# Designing a minibinder against the helices and tail of a CBS domain protein

How does a small protein grip a surface that is part helix and part loop, with greasy side chains scattered among charged ones? This site on a CBS domain-containing protein from Bacillales posed that problem. Burying its nonpolar groups would be favorable, but any charge or backbone amide pulled out of water would need a new partner.

The target sequence: MKVTEMMTSNVACCEPESKIQEAAQKMRELDVGVIPVCDNDQLVGVVTDRDVVINGVAHDIPVDAQVSQIMSTDIVTGNCNMLVEEAAELMAEHQVRRLPIVENDQLVGIVSLGDLAVNEQTGRRAGDTLEDISYPSEPNYK

The starting minibinder, 63 residues long: SPYRYKIFEFELDGRRYYALARRPRGSESYSDLQVMMVFDENGNELSREEARETVRRAREARR

Every structure and outcome here was computed by a prediction model, and none was measured at the bench. In each round, a script made changes to the parent, meaning the best design so far. Changed residues always belong to the binder, and the partners they touch belong to the target.

## Round 1: I7→L and V35→M

I7, on the binder's first strand, lay against target A117, T122 and G123 and paired backbones with R124. V35, on the third strand, touched I133 and Y135 and paired with S134.

Predicted affinity fell, and the parent stayed. The variant could not be placed reliably. Both changes removed β-branched side chains, which may have helped hold the strands in shape.

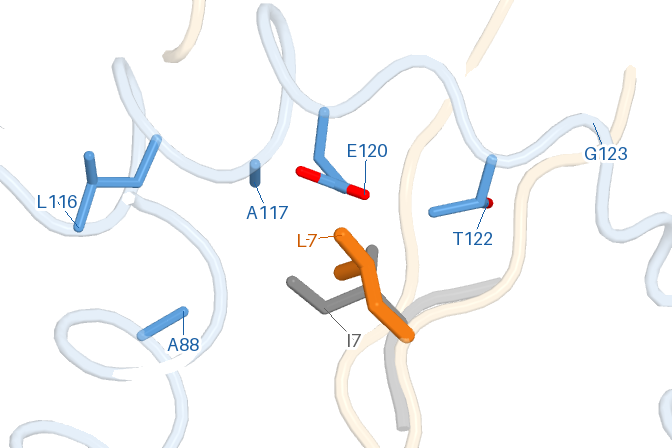
I7→L near target A117, T122 and G123, with the old side chain gray, the new one orange and target residues blue. Here and below, any dashes link polar atoms that lie close in one sampled model; the description keeps to bonds found in a majority of the models.

## Round 2: L33→V and R48→K

Loop residue L33 touched target I133 and paired backbones with S134, while R48, on the binder's helix, grazed Y135 through E138.

Predicted affinity was about the same, so neither change was kept. V33 preserved leucine's contacts and K48 reached P139. Backbone pairing probably made the loop tolerant of a smaller side chain.

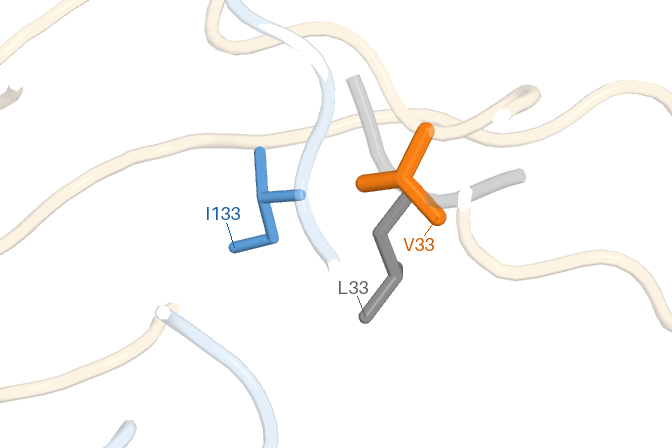
L33→V beside target I133.

## Round 3: Y18→V and E45→L

Y18, on the second strand, rested on target A117 and V118. Loop residue E45 formed a salt bridge with R97, close to the negative E138.

This was a far poorer predicted binder and was discarded. No trustworthy complex emerged. Valine may have been too short to replace the ring, and leucine could not pair with a charge.

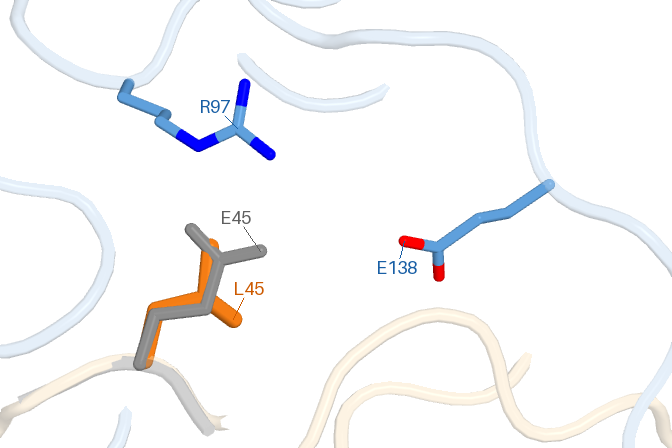
E45→L near target R97 and E138, with the variant laid onto the parent's pose.

## Round 4: F8→A and E45→W

The first strand's F8 lay against target R124 and A126, and E45 paired with R97.

Predicted affinity fell sharply, leaving the parent in place. With no dependable structure, the lost phenyl ring, the lost charge and tryptophan's bulk all remained possible causes.

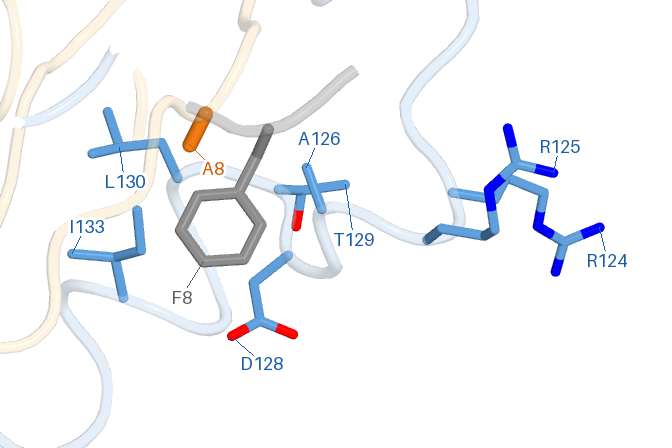
F8→A near target R124, A126 and I133.

## Round 5: Y30→N and M37→D

Loop residue Y30 touched target T129 and D132. M37, on the third strand, contacted R97, L113 and Y141.

The variant was a poorer predicted binder and was dropped. Its position on the target was uncertain. A carboxylate beside the greasy L113 could have been costly, though this round did not separate the changes.

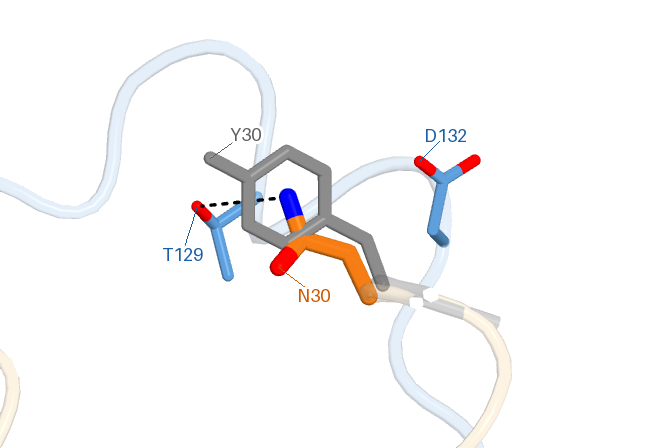
Y30→N beside target T129 and D132.

## Round 6: G43→A and R52→F

G43, in a loop, only brushed target G114 and V118, while the helix's R52 leaned on Y135.

Predicted affinity hardly moved, and the parent stayed. A43 settled against G114, D115 and V118. F52 still touched Y135 and added a hydrogen bond through its own backbone, suggesting that this contact did not require a positive charge.

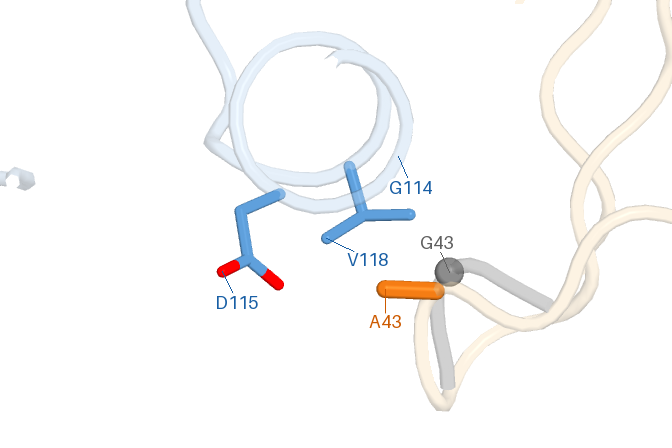
G43→A beside target G114, D115 and V118.

## Round 7: I7→H and F8→L

I7 faced target A117, T122 and G123, and its neighbor F8 covered R124 and A126.

Predicted affinity was far lower, so both changes were rejected. No convincing binding arrangement was found. Histidine may have been too polar for its surroundings, or leucine a poor substitute for a flat ring.

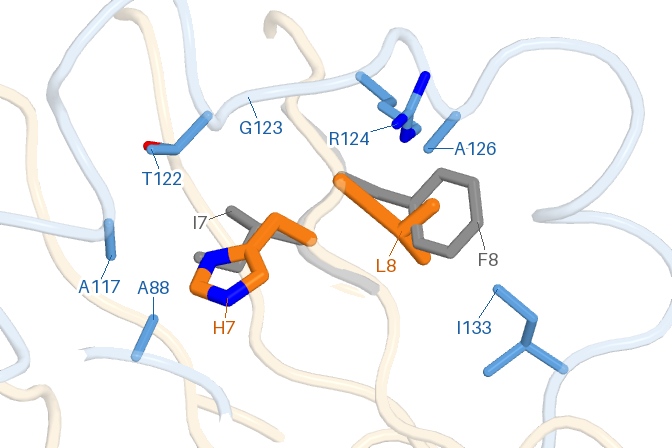
I7→H and F8→L near target A117, T122, R124 and A126.

## Round 8: A58→M and R59→K

On the helix, A58 skimmed target L130. R59 touched L130 and E131 and hydrogen-bonded to their backbones and that of I133.

With predicted affinity essentially level, the parent was retained. M58 reached L130, while K59 touched E131 and I133 and kept only the bond to I133. Binder M36 and R48 also met target P136 and P139, so added packing may have offset lost hydrogen bonds.

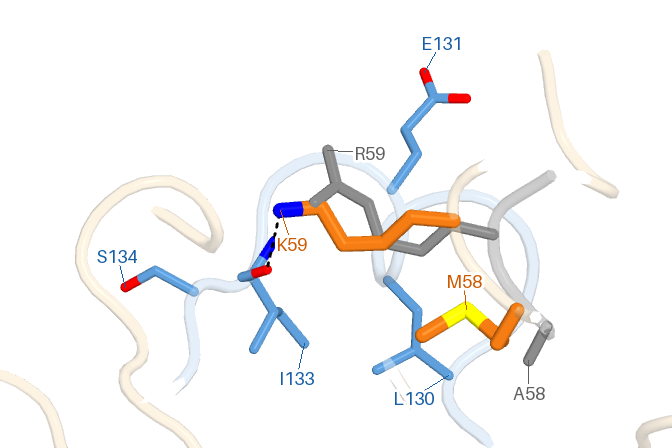
A58→M and R59→K near target L130, E131 and I133.

## Round 9: I7→F and E9→Y

I7 sat against target A117, T122 and G123. E9 contributed only backbone pairing, with R124 and A126.

Predicted affinity rose, and this variant became the parent. F7 touched A88 and L116 as well as A117 and T122. Y9 lay along R124 and R125, and both positions kept their backbone pairing. The phenyl ring probably filled more of the nonpolar space between the target's helices, while tyrosine offered the arginines a flat face. Either could have driven the gain.

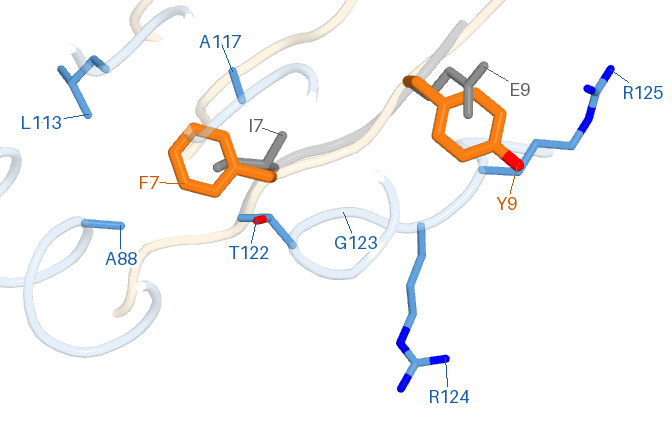
I7→F and E9→Y among target A88, A117, R124 and R125.

## Round 10: Y18→W and G43→H

Y18 covered target A117 and V118, and G43 sat at the fringe of G114 and V118.

The result was a far poorer predicted binder, which was set aside. Its contacts could not be assigned with confidence, but enlarging both residues beside V118 may have crowded that helix.

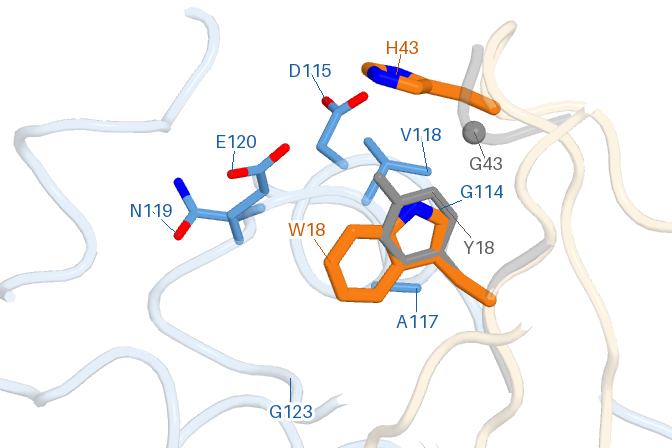
Y18→W and G43→H around target G114, A117 and V118.

## Round 11: Y18→H and Y30→N

In this parent, Y18 rested on target A117 and V118, and Y30 on T129.

The pair made a better predicted binder and was carried forward. H18 kept tyrosine's packing and added a hydrogen bond to the A117 backbone, while N30 touched D132. A compact polar ring plausibly suited the spot beside A117. Asparagine's acceptance here also cast suspicion on M37→D in round 5, although the parents differed.

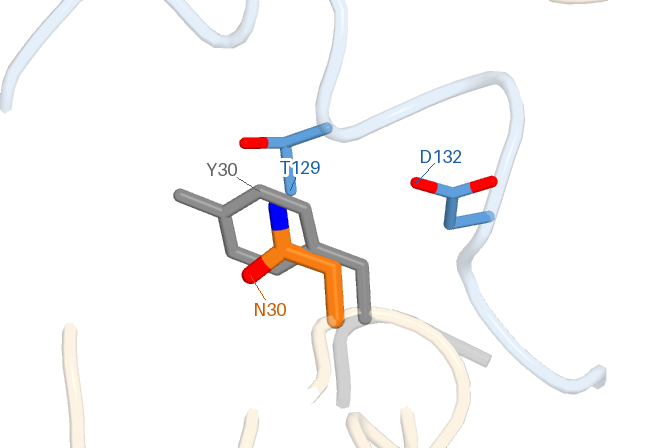
Y30→N near target T129 and D132.

## Round 12: V35→K and F39→A

On the third strand, V35 touched target I133, and F39 spread across L113, G114 and A117.

Predicted affinity fell steeply, and the parent stood. K35 lay against Y135, while A39 scarcely reached G114 and V118. Binder F7 traded A88 and T122 for E120 and backbone pairing with R124, and binder S1 lost its bond to E93. Removing a ring and placing a charge amid nonpolar groups may each have unsettled the interface.

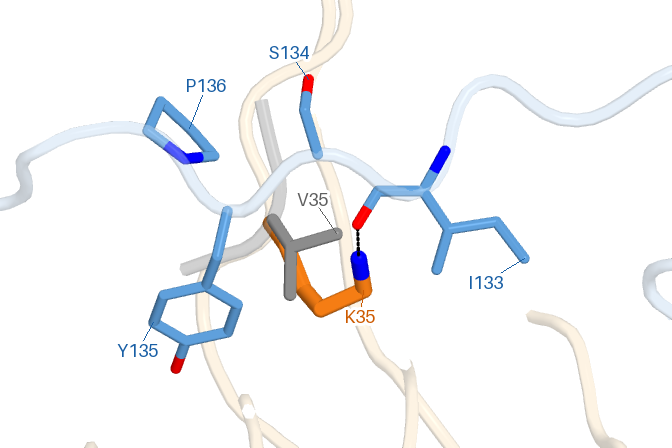
V35→K beside target I133, S134 and Y135.

## Round 13: R48→H and R52→K

R48 made glancing contact with target P139 and Y141, and R52 leaned on Y135.

There was little difference in predicted affinity, and neither change was adopted. K52 still touched Y135. H48 contacted Y135, E138 and P139, hydrogen-bonding to Y135 and the S137 backbone. These richer contacts did not explain the flat result.

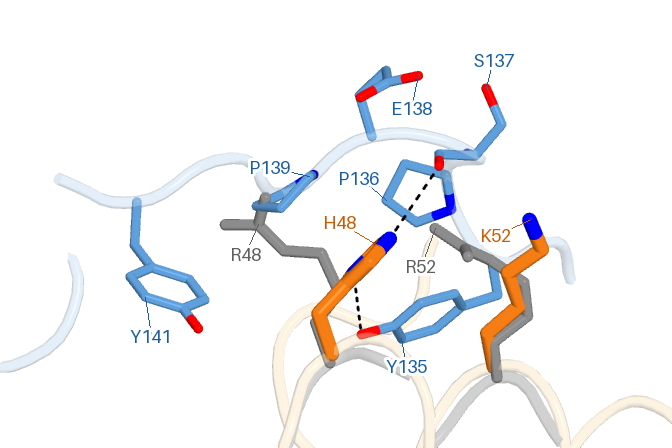
R48→H and R52→K near target Y135, S137, E138 and P139.

## Round 14: Y3→A and R62→A

Y3, on the first strand, brushed target E89 and E93. R62, near the helix's end, touched G127 and L130, bonded to the G127 backbone and formed a salt bridge with D128.

Predicted affinity was lower, so the parent stayed. Neither alanine held a lasting contact, and binder S1 let go of E89 and E93, although binder S31 and E45 gained packing against D132 and R97. Losing arginine's anchoring was a likely cost, but Y3 may also have steadied the binder's N-terminus.

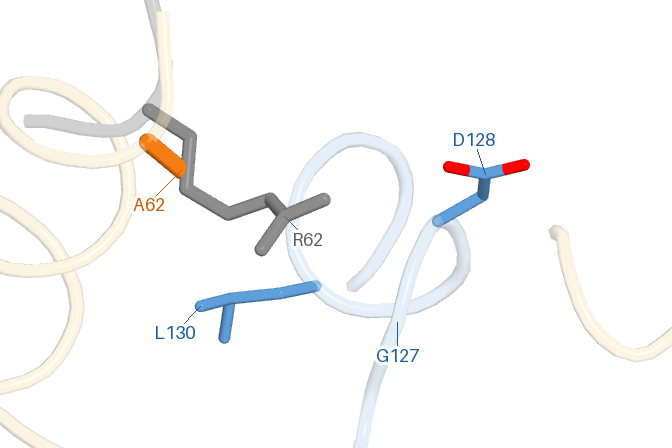
R62→A near target G127, D128 and L130.

## Round 15: A51→G and R59→K

The helix's A51 had no consistent partner in this parent. R59 touched target L130 and bonded to the backbones of L130, E131 and I133.

Predicted affinity was higher, making this the new parent. G51 grazed Y135, and K59 kept the L130 contact and the I133 bond. Elsewhere, binder R22 gained a salt bridge with E93, and binder M36 met P139. Since R59→K had brought no gain alongside A58→M, a subtle repositioning allowed by glycine was possible, but unproven.

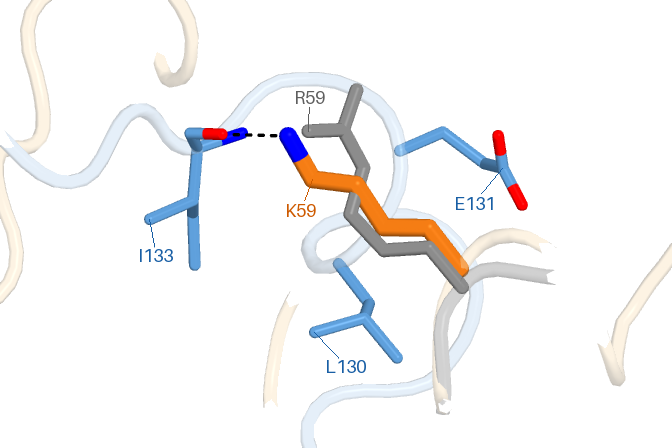
R59→K beside target L130, E131 and I133.

## Round 16: Y9→R and E11→L

Y9 lay along target G123, R124 and R125 and paired backbones with R124 and A126. E11 just reached R125.

This poorer predicted binder was not kept. R9 preserved the pairing and bonded to the G123 backbone, but brought a positive charge near R125, while L11 found no stable partner. Among other shifts, the contacts just gained by binder R22 and M36 vanished. Adding a cation and removing an anion beside target arginines probably worsened the charge balance.

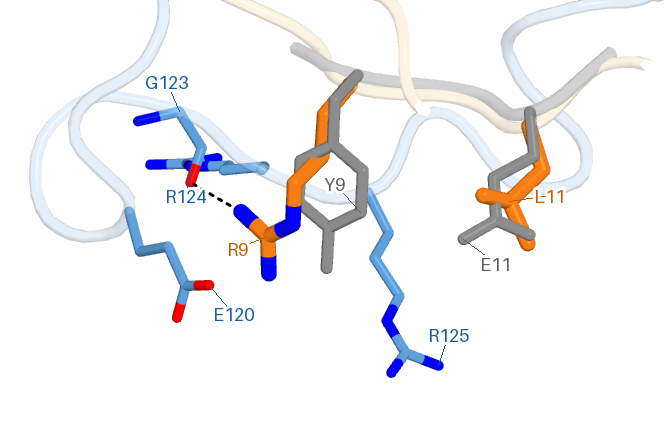
Y9→R and E11→L near target G123, R124 and R125.

## Round 17: F7→I and G51→A

F7 touched target A88, L116, A117 and T122, and G51 skimmed Y135. Both changes restored starting residues.

Predicted affinity fell a long way, and the parent was retained. I7 touched A117, T122 and G123 but missed A88 and L116. A51 met Y135 and binder K59 gained E131, while binder S1 and L20 lost E89 and L113. Together with round 9, this suggested that phenylalanine's reach mattered, although position 7 never changed alone.

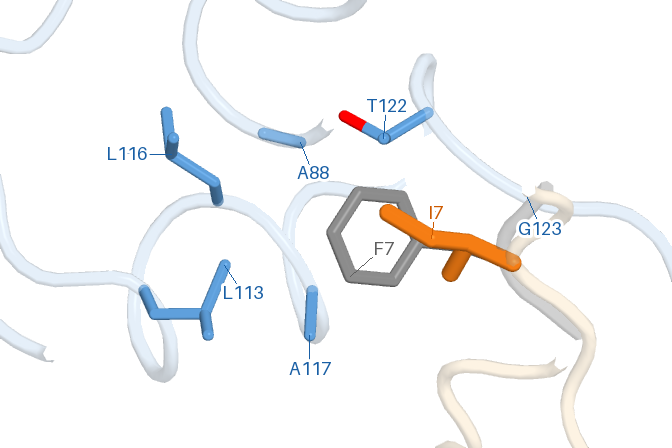
F7→I among target A88, L116, A117 and T122.

## What this target wants from a binder

The best design came from round 15 and carried I7→F, E9→Y, Y18→H, Y30→N, A51→G and R59→K. It was a far better predicted binder than the start, with a confidently modelled interface.

Its sequence: SPYRYKFFYFELDGRRYHALARRPRGSESNSDLQVMMVFDENGNELSREEGRETVRRAKEARR

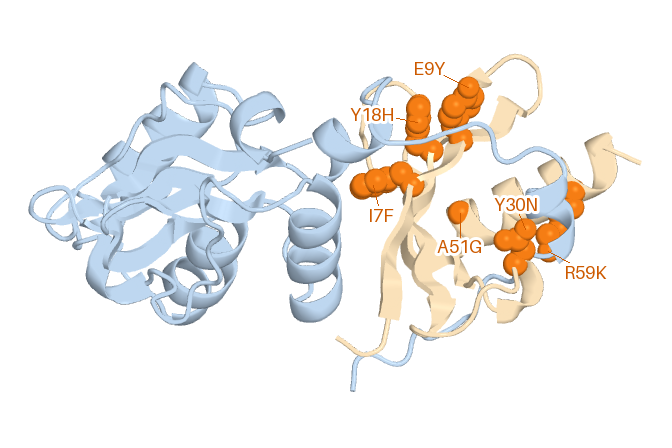
The final complex, with the target pale blue, the binder pale orange and side chains that differ from the start as orange spheres.

Because changes came in pairs, preferences at single positions remained inferences. The predictions favored rings against the target's helices: binder F7 reaching A88 and L116, F39 covering L113 and A117, and a compact H18 bonding to the A117 backbone. The binder's nonpolar M37 extended this patch to A92.

Along the target's tail, they favored backbone pairing backed by packing, with binder Y9 and the neighboring F8 around R124 to A126, and binder L33 and V35 around S134. Complementary charges completed the interface: binder R22 with E93, R25 with E89, E45 with R97, and R62 with D128 and E131. Binder positions 48 and 52 tolerated the substitutions tried, and N30, G51 and K59 all fitted.

For high predicted affinity, the things to avoid were trading the rings at binder positions 7, 8, 18 and 39 for aliphatic side chains, charging positions 35 or 37, stripping the salt bridges from 45 or 62, crowding target V118, and adding positive charge beside target R125.